# Nanobody substitutions against *Leptospira* holo-[acyl-carrier-protein] synthase

The target was holo-[acyl-carrier-protein] synthase from *Leptospira interrogans* serogroup Icterohaemorrhagiae serovar copenhageni.

Target sequence: MKISVGNDIVENSRIRDLLEKHGDRFLKRVFSESEREYCSNRKDPIPHLSGRFCVKEAFIKAIEPGDHVILDMREIELFGKEFGKKELVLHGKSKELFLTKGYSGCSVSISHAENYSTAVVVLYKE

Starting nanobody, numbered sequentially along the chain: QVQLQESGGGLVQAGGSLRLSCAASGSNISNNAMGWYRQAPGKQRELVAHSIRIYLTLYADSVKGRFTISRDNAKNTVYLQMNSLKPEDTAVYYCNAETGLSSSETSDYWGQGTQVTVSS

Structure prediction before any mutation:
């Protein structure tokens, strides 16, 4: 088994700053409709948005798309119910790249605290 | 500290193109959000293009579809490709670097600016 790992950490306040600066353009550029709906139903959406931002960043680091490939962050979607295992769902070019590089699966873990959010993505193949 | 040097400005006819460059030194900009701002005489400085990451860019409505921000992290350089230029694009263009997303401090670094003049 061969493994590739990506991780990311961000200040929740910096995600809040991006939202204040760009508004809905930021949300619609980065997050899927499902992710926006999930986060908007949280008492404080910012840690959840930040965590999902980290998931997309961690995946991009793990998949290593190269300088000439620009992935759409909305294609790298965190899916799952509030009380259950979250899973990474890939669409479009991100899914194609994942399959072309021969990965057979992935795992994701996300955490957030008052001021920080972080995620780890593991890609694996035989 | 990050130091930023813009280049590529000049005089161009309406409808023409220019490519601005911003070379960074003193620190690696790969984790920085990078932006291009412009200021016309008597107006406030405005954000034109924002590169939060190489793959995540946002634009002001007035330039969307005409301008493209890009970067080469290996060369520590940010670019602004400006197409279909209009007289109202005439301004001093500034490169900006913001502290990375993992830092609670918000610090900005600015270049000296490069003049872009679009004649009708």

Every structure and outcome here reflects how a structure prediction model saw the interface, and none was measured in a laboratory.

## 1. R53K, Y55S and E98K

This triple mutant was strongly disfavored by the calculation, which found no reliable placement for it. In the starting CDR2, Arg53 formed a salt bridge with the target's Glu57, while Tyr55 hydrogen-bonded to that same acid and lay against the target's Ile60, Ile70 and Met73. In CDR3, Glu98 paired with target Lys21.

Serine has neither the reach nor the nonpolar surface of tyrosine, and lysine at 98 reversed the charge facing a basic residue. Either could explain the loss, and R53K may have contributed despite keeping its charge. The starting nanobody remained the working design.

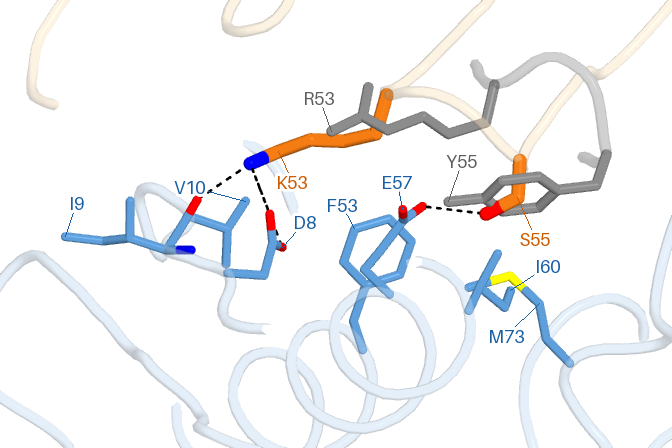
The Y55S and R53K sites with target residues including Phe53, Glu57, Ile60 and Met73, with old side chains in gray, new ones in orange and the target's residues in blue. Each close-up shows one of several predicted models, with close polar atoms joined by dashes; only those that persist from model to model count as bonds in the text.

## 2. T57I

Predicted binding was essentially unchanged by T57I. Threonine at this CDR2 position only grazed the target's Arg29, and isoleucine did the same. The neighboring Leu58 lost its contact with target Arg25, at no evident cost. A side chain so little engaged apparently had no need of its hydroxyl. The substitution was not kept.

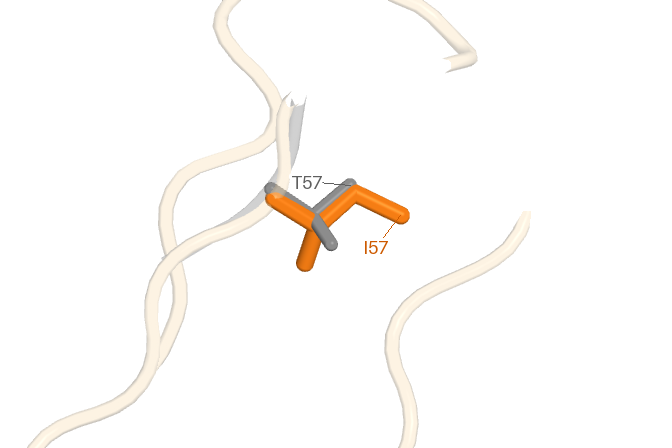
The T57I site, with no target residue near enough to be drawn.

## 3. I52N, S102T and S103D

Together, these substitutions were predicted to impair binding severely, and the modelled complex became unreliable. Ile52 in CDR2 had rested against the target's Leu18. In CDR3, Ser102 had touched target Ile9, and the backbone of Ser103 had hydrogen-bonded to target Arg14.

Asparagine probably made a poor partner for leucine, while the added branch at 102 or the charge at 103 may have disturbed CDR3. These effects could not be separated, and all were discarded.

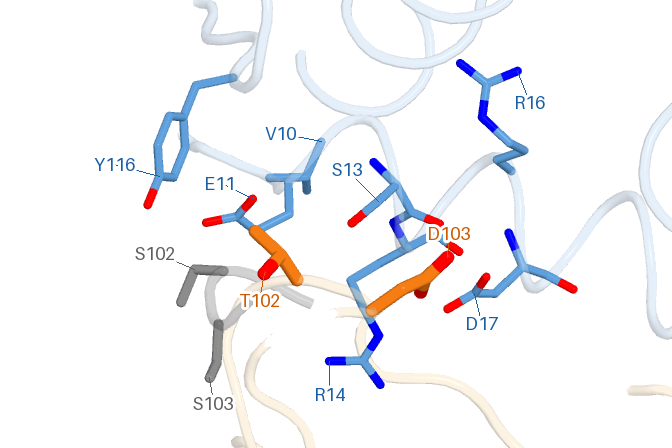
The S103D and S102T sites, with the mutant superposed on the earlier design's pose, near target Val10, Glu11, Arg14 and Asp17.

## 4. T57I, L58F and G100S

The calculation favored this mutant, and it became the working design. Phe58 in CDR2 took over the leucine's contacts with target His22, Arg25, Phe26 and Arg29. Ser100 in CDR3 preserved the glycine's backbone hydrogen bond to target Arg14, and Ile57 had no persistent contact. Elsewhere, the nanobody's Glu98 gained a salt bridge to Arg14, while its Tyr55 and Leu56 lost packing against target Glu57 and Met73, respectively.

A phenyl ring could suit a patch of aromatic rings and flat arginine groups, and serine could have steadied a loop that glycine left flexible. T57I had been neutral alone, which pointed toward the other substitutions, but neither was isolated.

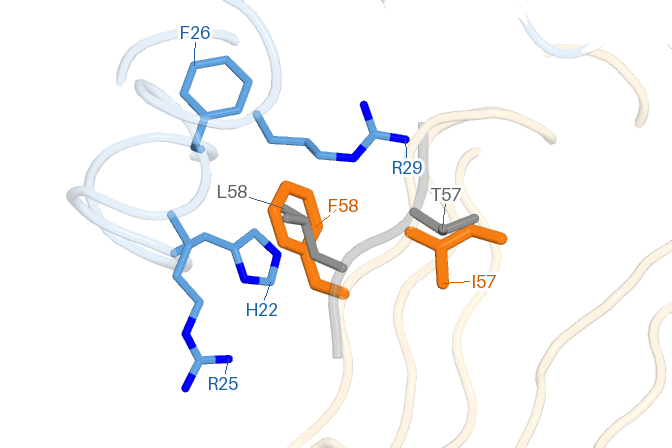
The L58F and T57I sites with target His22, Arg25, Phe26 and Arg29.

## 5. S104Q

S104Q was predicted to impair binding. Ser104 in CDR3 had sat against the target's Glu11, whereas the longer glutamine reached target Tyr116, touching it and forming a hydrogen bond. Meanwhile, target Arg14 lost its salt bridge with Glu98 and its hydrogen bonds to the backbone of Thr99 and Ser100. The new contact seemed to shift the loop away from a more valuable network, and serine was retained.

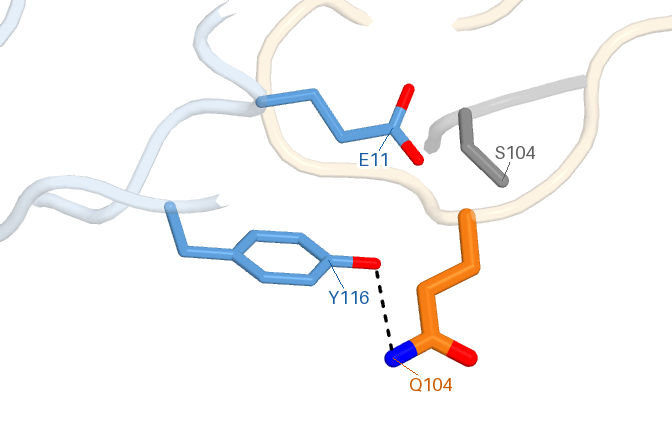
The S104Q site with target Glu11 and Tyr116.

## 6. I54G

This CDR2 substitution was disfavored by the calculation. Ile54 had only brushed the target's Asp67 and Ile70, and glycine still brushed Ile70, so little direct contact was lost. Nearby, the nanobody's Leu56 gained contact with target Phe53, but its Phe58 lost target Arg25, and its Arg53 came close to the similarly charged target Lys61. Glycine may have loosened the backbone between the heavily engaged Arg53 and Tyr55. The working design kept isoleucine.

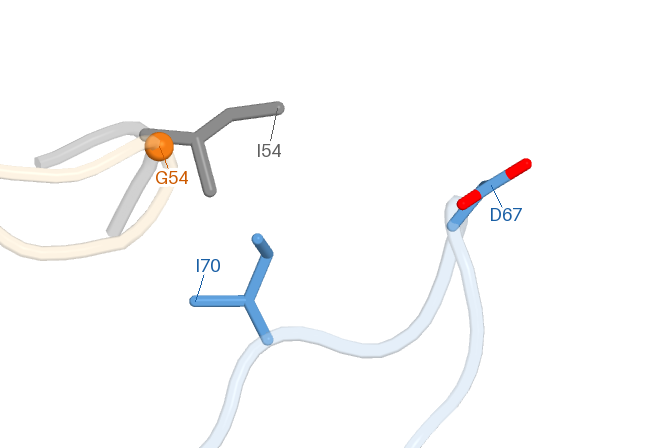
The I54G site with target Asp67 and Ile70.

## 7. I52Y, Y55R and L56V

A large loss of binding was predicted for this mutant, which could not be positioned with any certainty. Each substitution altered a nonpolar contact of CDR2: Ile52 with target Leu18, Tyr55 with target Ile60, Ile70 and Met73, and Leu56 with target Arg29 and Val30.

Arginine at 55 might in principle pair with target Glu57, but it would also bring a charge into largely hydrophobic surroundings. Tyrosine added bulk at 52, and valine shortened the reach of 56. The mutant did not reveal which mattered most, and it was dropped.

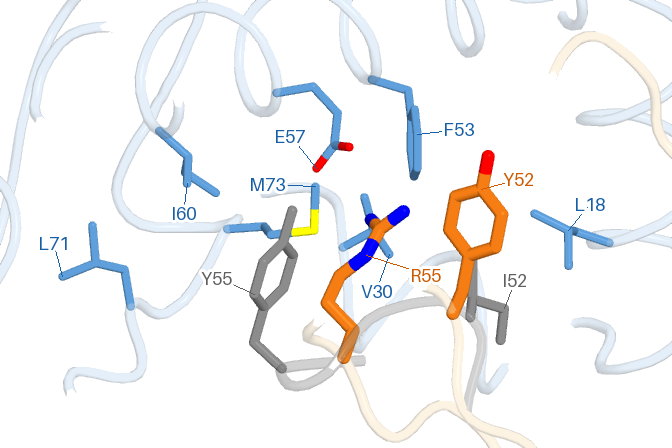
The Y55R and I52Y sites, with the mutant superposed on the earlier design's pose, among target residues including Leu18, Glu57, Ile60 and Met73.

## 8. L101H

The calculation disfavored histidine at this CDR3 position. Leu101 had nestled against the target's Val10, Arg14 and Phe53, with a backbone-to-backbone hydrogen bond to Glu11 in a target strand. Histidine still bonded to Glu11 through the backbone and added a hydrogen bond to target Asp17, but gave up the packing.

The nanobody's Thr99 also lost a hydrogen bond to target Arg14, and its framework Tyr37 lost one to target Lys21, while CDR2 contacts were reshuffled. The new polar bond apparently did not repay the loss of a hydrophobic anchor, so leucine stayed.

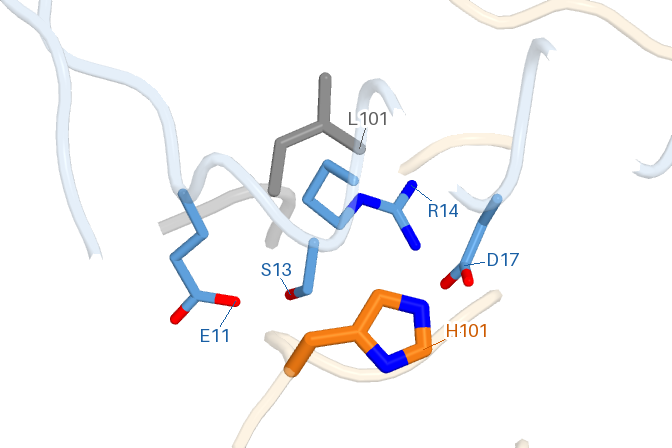
The L101H site, with the previous nanobody superposed on the new pose, near target Glu11, Ser13, Arg14 and Asp17.

## 9. F58L, L101P and S104E

This combination was predicted to impair binding greatly and was not kept. Returning to leucine at 58 cost the contact with target Arg25. Pro101 touched only target Arg14, losing Val10, Phe53 and the backbone bond to Glu11, consistent with proline's lack of an amide hydrogen. Glu104 left the target's Glu11, possibly through charge repulsion, and merely skimmed Arg14.

The nanobody's Thr99 and Ser103 also lost hydrogen bonds to Arg14, and its Ser102 left target Ile9. The damage appeared concentrated in CDR3, although no single substitution could be blamed.

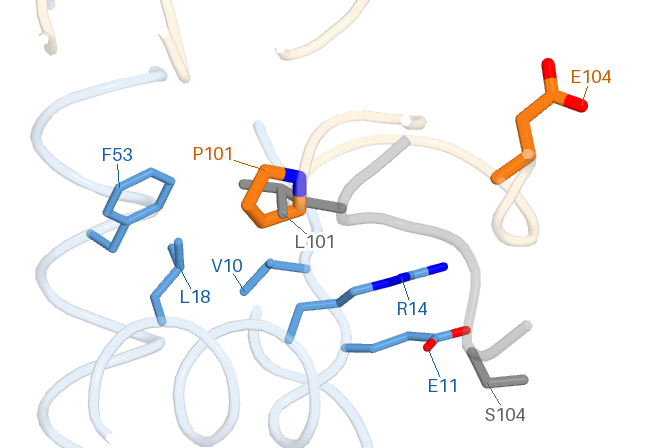
The L101P and S104E sites with target Val10, Glu11, Arg14, Leu18 and Phe53.

## 10. I52Y

On its own, I52Y was strongly disfavored by the calculation and yielded no dependable model of the complex. Isoleucine had supplied a compact aliphatic contact to Leu18 on a target helix, and the long tyrosine ring probably did not fit there. This substitution was therefore enough to account for the outcome of mutant 7, leaving the individual effects of Y55R and L56V unknown. Ile52 was retained.

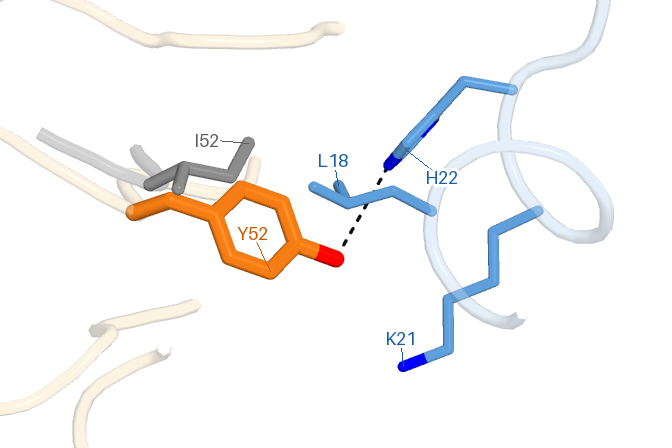
The I52Y site with target Leu18, Lys21 and His22.

## 11. T99V, L101I and S104G

Binding was predicted to be severely impaired in this CDR3 mutant. Thr99 had hydrogen-bonded to target Arg14 through both backbone and side chain, while valine, similar in shape but lacking the hydroxyl, made no lasting contact. Ile101 lost the leucine's packing and only glanced off target Glu11 and Tyr116. Gly104 traded contact with Glu11 for a backbone bond to target Ser13.

The nanobody's Ser100 and Ser103 also let go of Arg14, and Ser102 of target Ile9. Modest chemical changes had together seemingly displaced the loop, and none was carried forward.

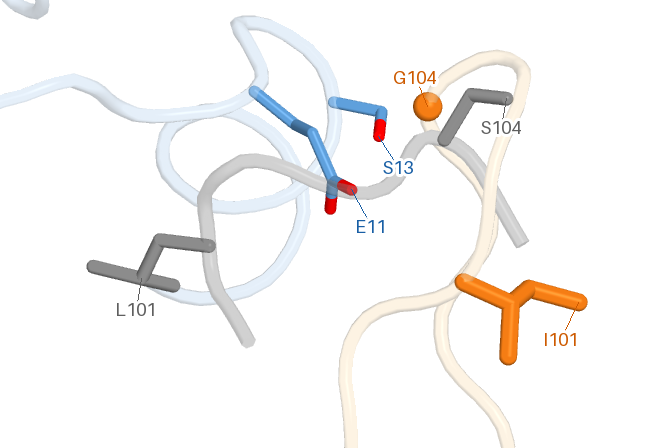
The L101I and S104G sites, with the previous nanobody superposed on the new pose, near target Glu11 and Ser13.

## 12. L101F

Phenylalanine at 101 was predicted to impair binding. It kept contact with target Val10 and Arg14 and reached Leu18, but lost Phe53 and the backbone pairing with Glu11. Elsewhere, the nanobody's Tyr37 lost its bond to target Lys21, Tyr55 left target Met73, and Leu56 exchanged target Arg29 for Phe53.

Taken with the other mutants at 101, this suggested that hydrophobicity alone was insufficient: leucine's shape allowed side-chain packing and backbone pairing at once. The working design was unchanged.

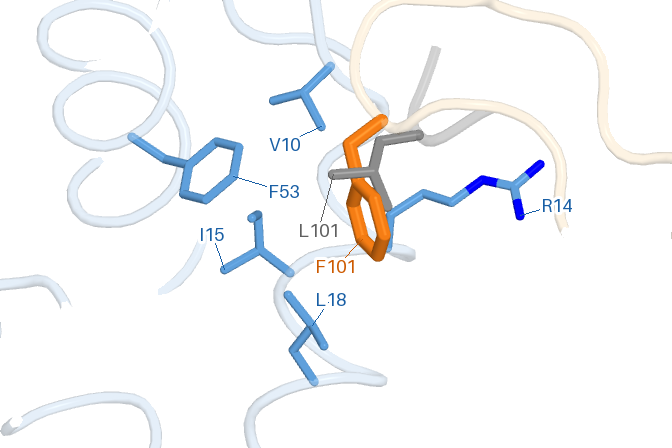
The L101F site with target Val10, Arg14, Ile15, Leu18 and Phe53.

## 13. L56F

The calculation strongly disfavored L56F and could not settle on a trustworthy binding mode. Leu56 had lain against the target's helical Arg29 and Val30, and in several related models also against Phe53 or Met73. That recess probably had too little room for a rigid ring, so leucine was kept.

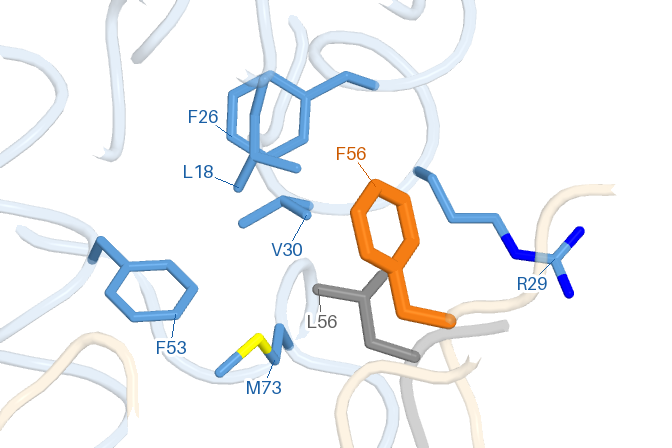
The L56F site with target residues including Phe26, Arg29, Val30, Phe53 and Met73.

## 14. I54P

I54P was predicted to improve binding and joined the working design. Proline, like isoleucine, touched target Ile70 only lightly. The adjacent Tyr55 regained its packing against target Glu57, although the nanobody's Lys64 drew near the positively charged target Arg25.

Since flexible glycine had been disfavored here with the same faint contact, the likely benefit was conformational, with proline holding CDR2 in a shape that suited the target.

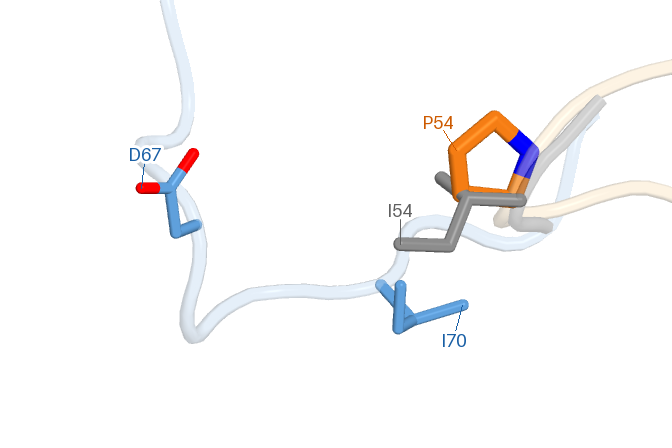
The I54P site with target Asp67 and Ile70.

## 15. E105R

This charge reversal in CDR3 was favored by the calculation and was adopted. Glu105 had made only marginal contact with target Arg14. Arginine lay against that residue, even though this put its positive charge near both Arg14 and Lys21 of the target.

The nanobody's Ser104 exchanged simple contact with target Glu11 for backbone and side-chain hydrogen bonds, His50 gained contact with target Lys21, and Lys64 no longer sat near target Arg25. Charge alone did not explain the outcome, but the added packing and hydrogen bonds may have outweighed the repulsion.

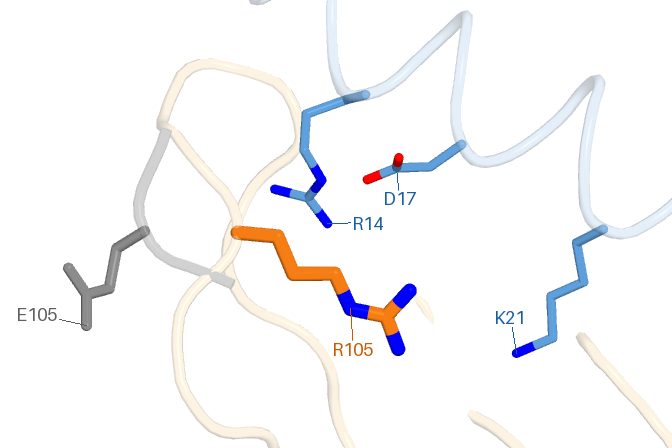
The E105R site with target Arg14, Asp17 and Lys21.

## The resulting design

The best design overall carried I54P, T57I, L58F, G100S and E105R. Its predicted binding was greatly improved over the starting nanobody, and its interface was modelled with confidence.

Final sequence: QVQLQESGGGLVQAGGSLRLSCAASGSNISNNAMGWYRQAPGKQRELVAHSIRPYLIFYADSVKGRFTISRDNAKNTVYLQMNSLKPEDTAVYYCNAETSLSSSRTSDYWGQGTQVTVSS

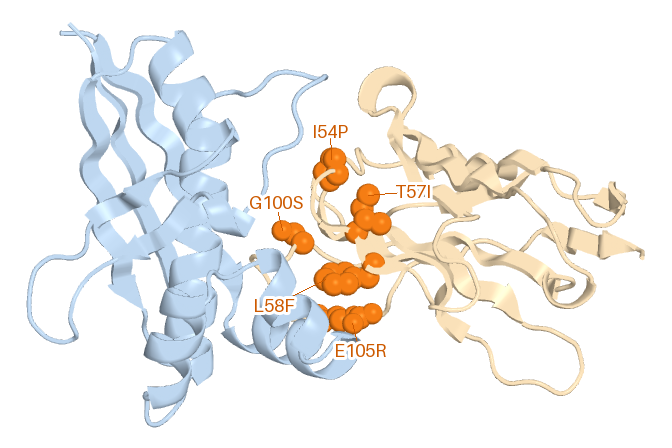
The whole final complex, with the target in pale blue, the nanobody in pale orange and side chains that differ from the start as orange spheres.

## What the predictions favor against this target

In CDR2, the predictions favored closely fitted aliphatic side chains: Ile52 against target Leu18, and Leu56 against target Arg29, Val30, Phe53 and Met73. An aromatic ring at either position was strongly disfavored. Phe58 did sit well among target His22, Arg25, Phe26 and Arg29, although its benefit was never isolated. Arg53 and Tyr55 supplied a positive charge and a hydroxyl for target Glu57, and were replaced only in strongly disfavored combinations. Position 54 appeared to reward rigidity, and 57 tolerated threonine or isoleucine.

In CDR3, the favored arrangement surrounded target Arg14 with an acid at 98, a hydroxyl at 99, backbone hydrogen bonds from 99, 100 and 103, and packing from Arg105. It also held target Glu11 through the backbone of Leu101 and a small, polar Ser104. Leucine was preferred to either ring tested alone at 101.

The predictions argued against glycine at 54, extra bulk at 52, 56 and 101, and new polar contacts gained at the expense of the network around the target's Arg14 and Glu11.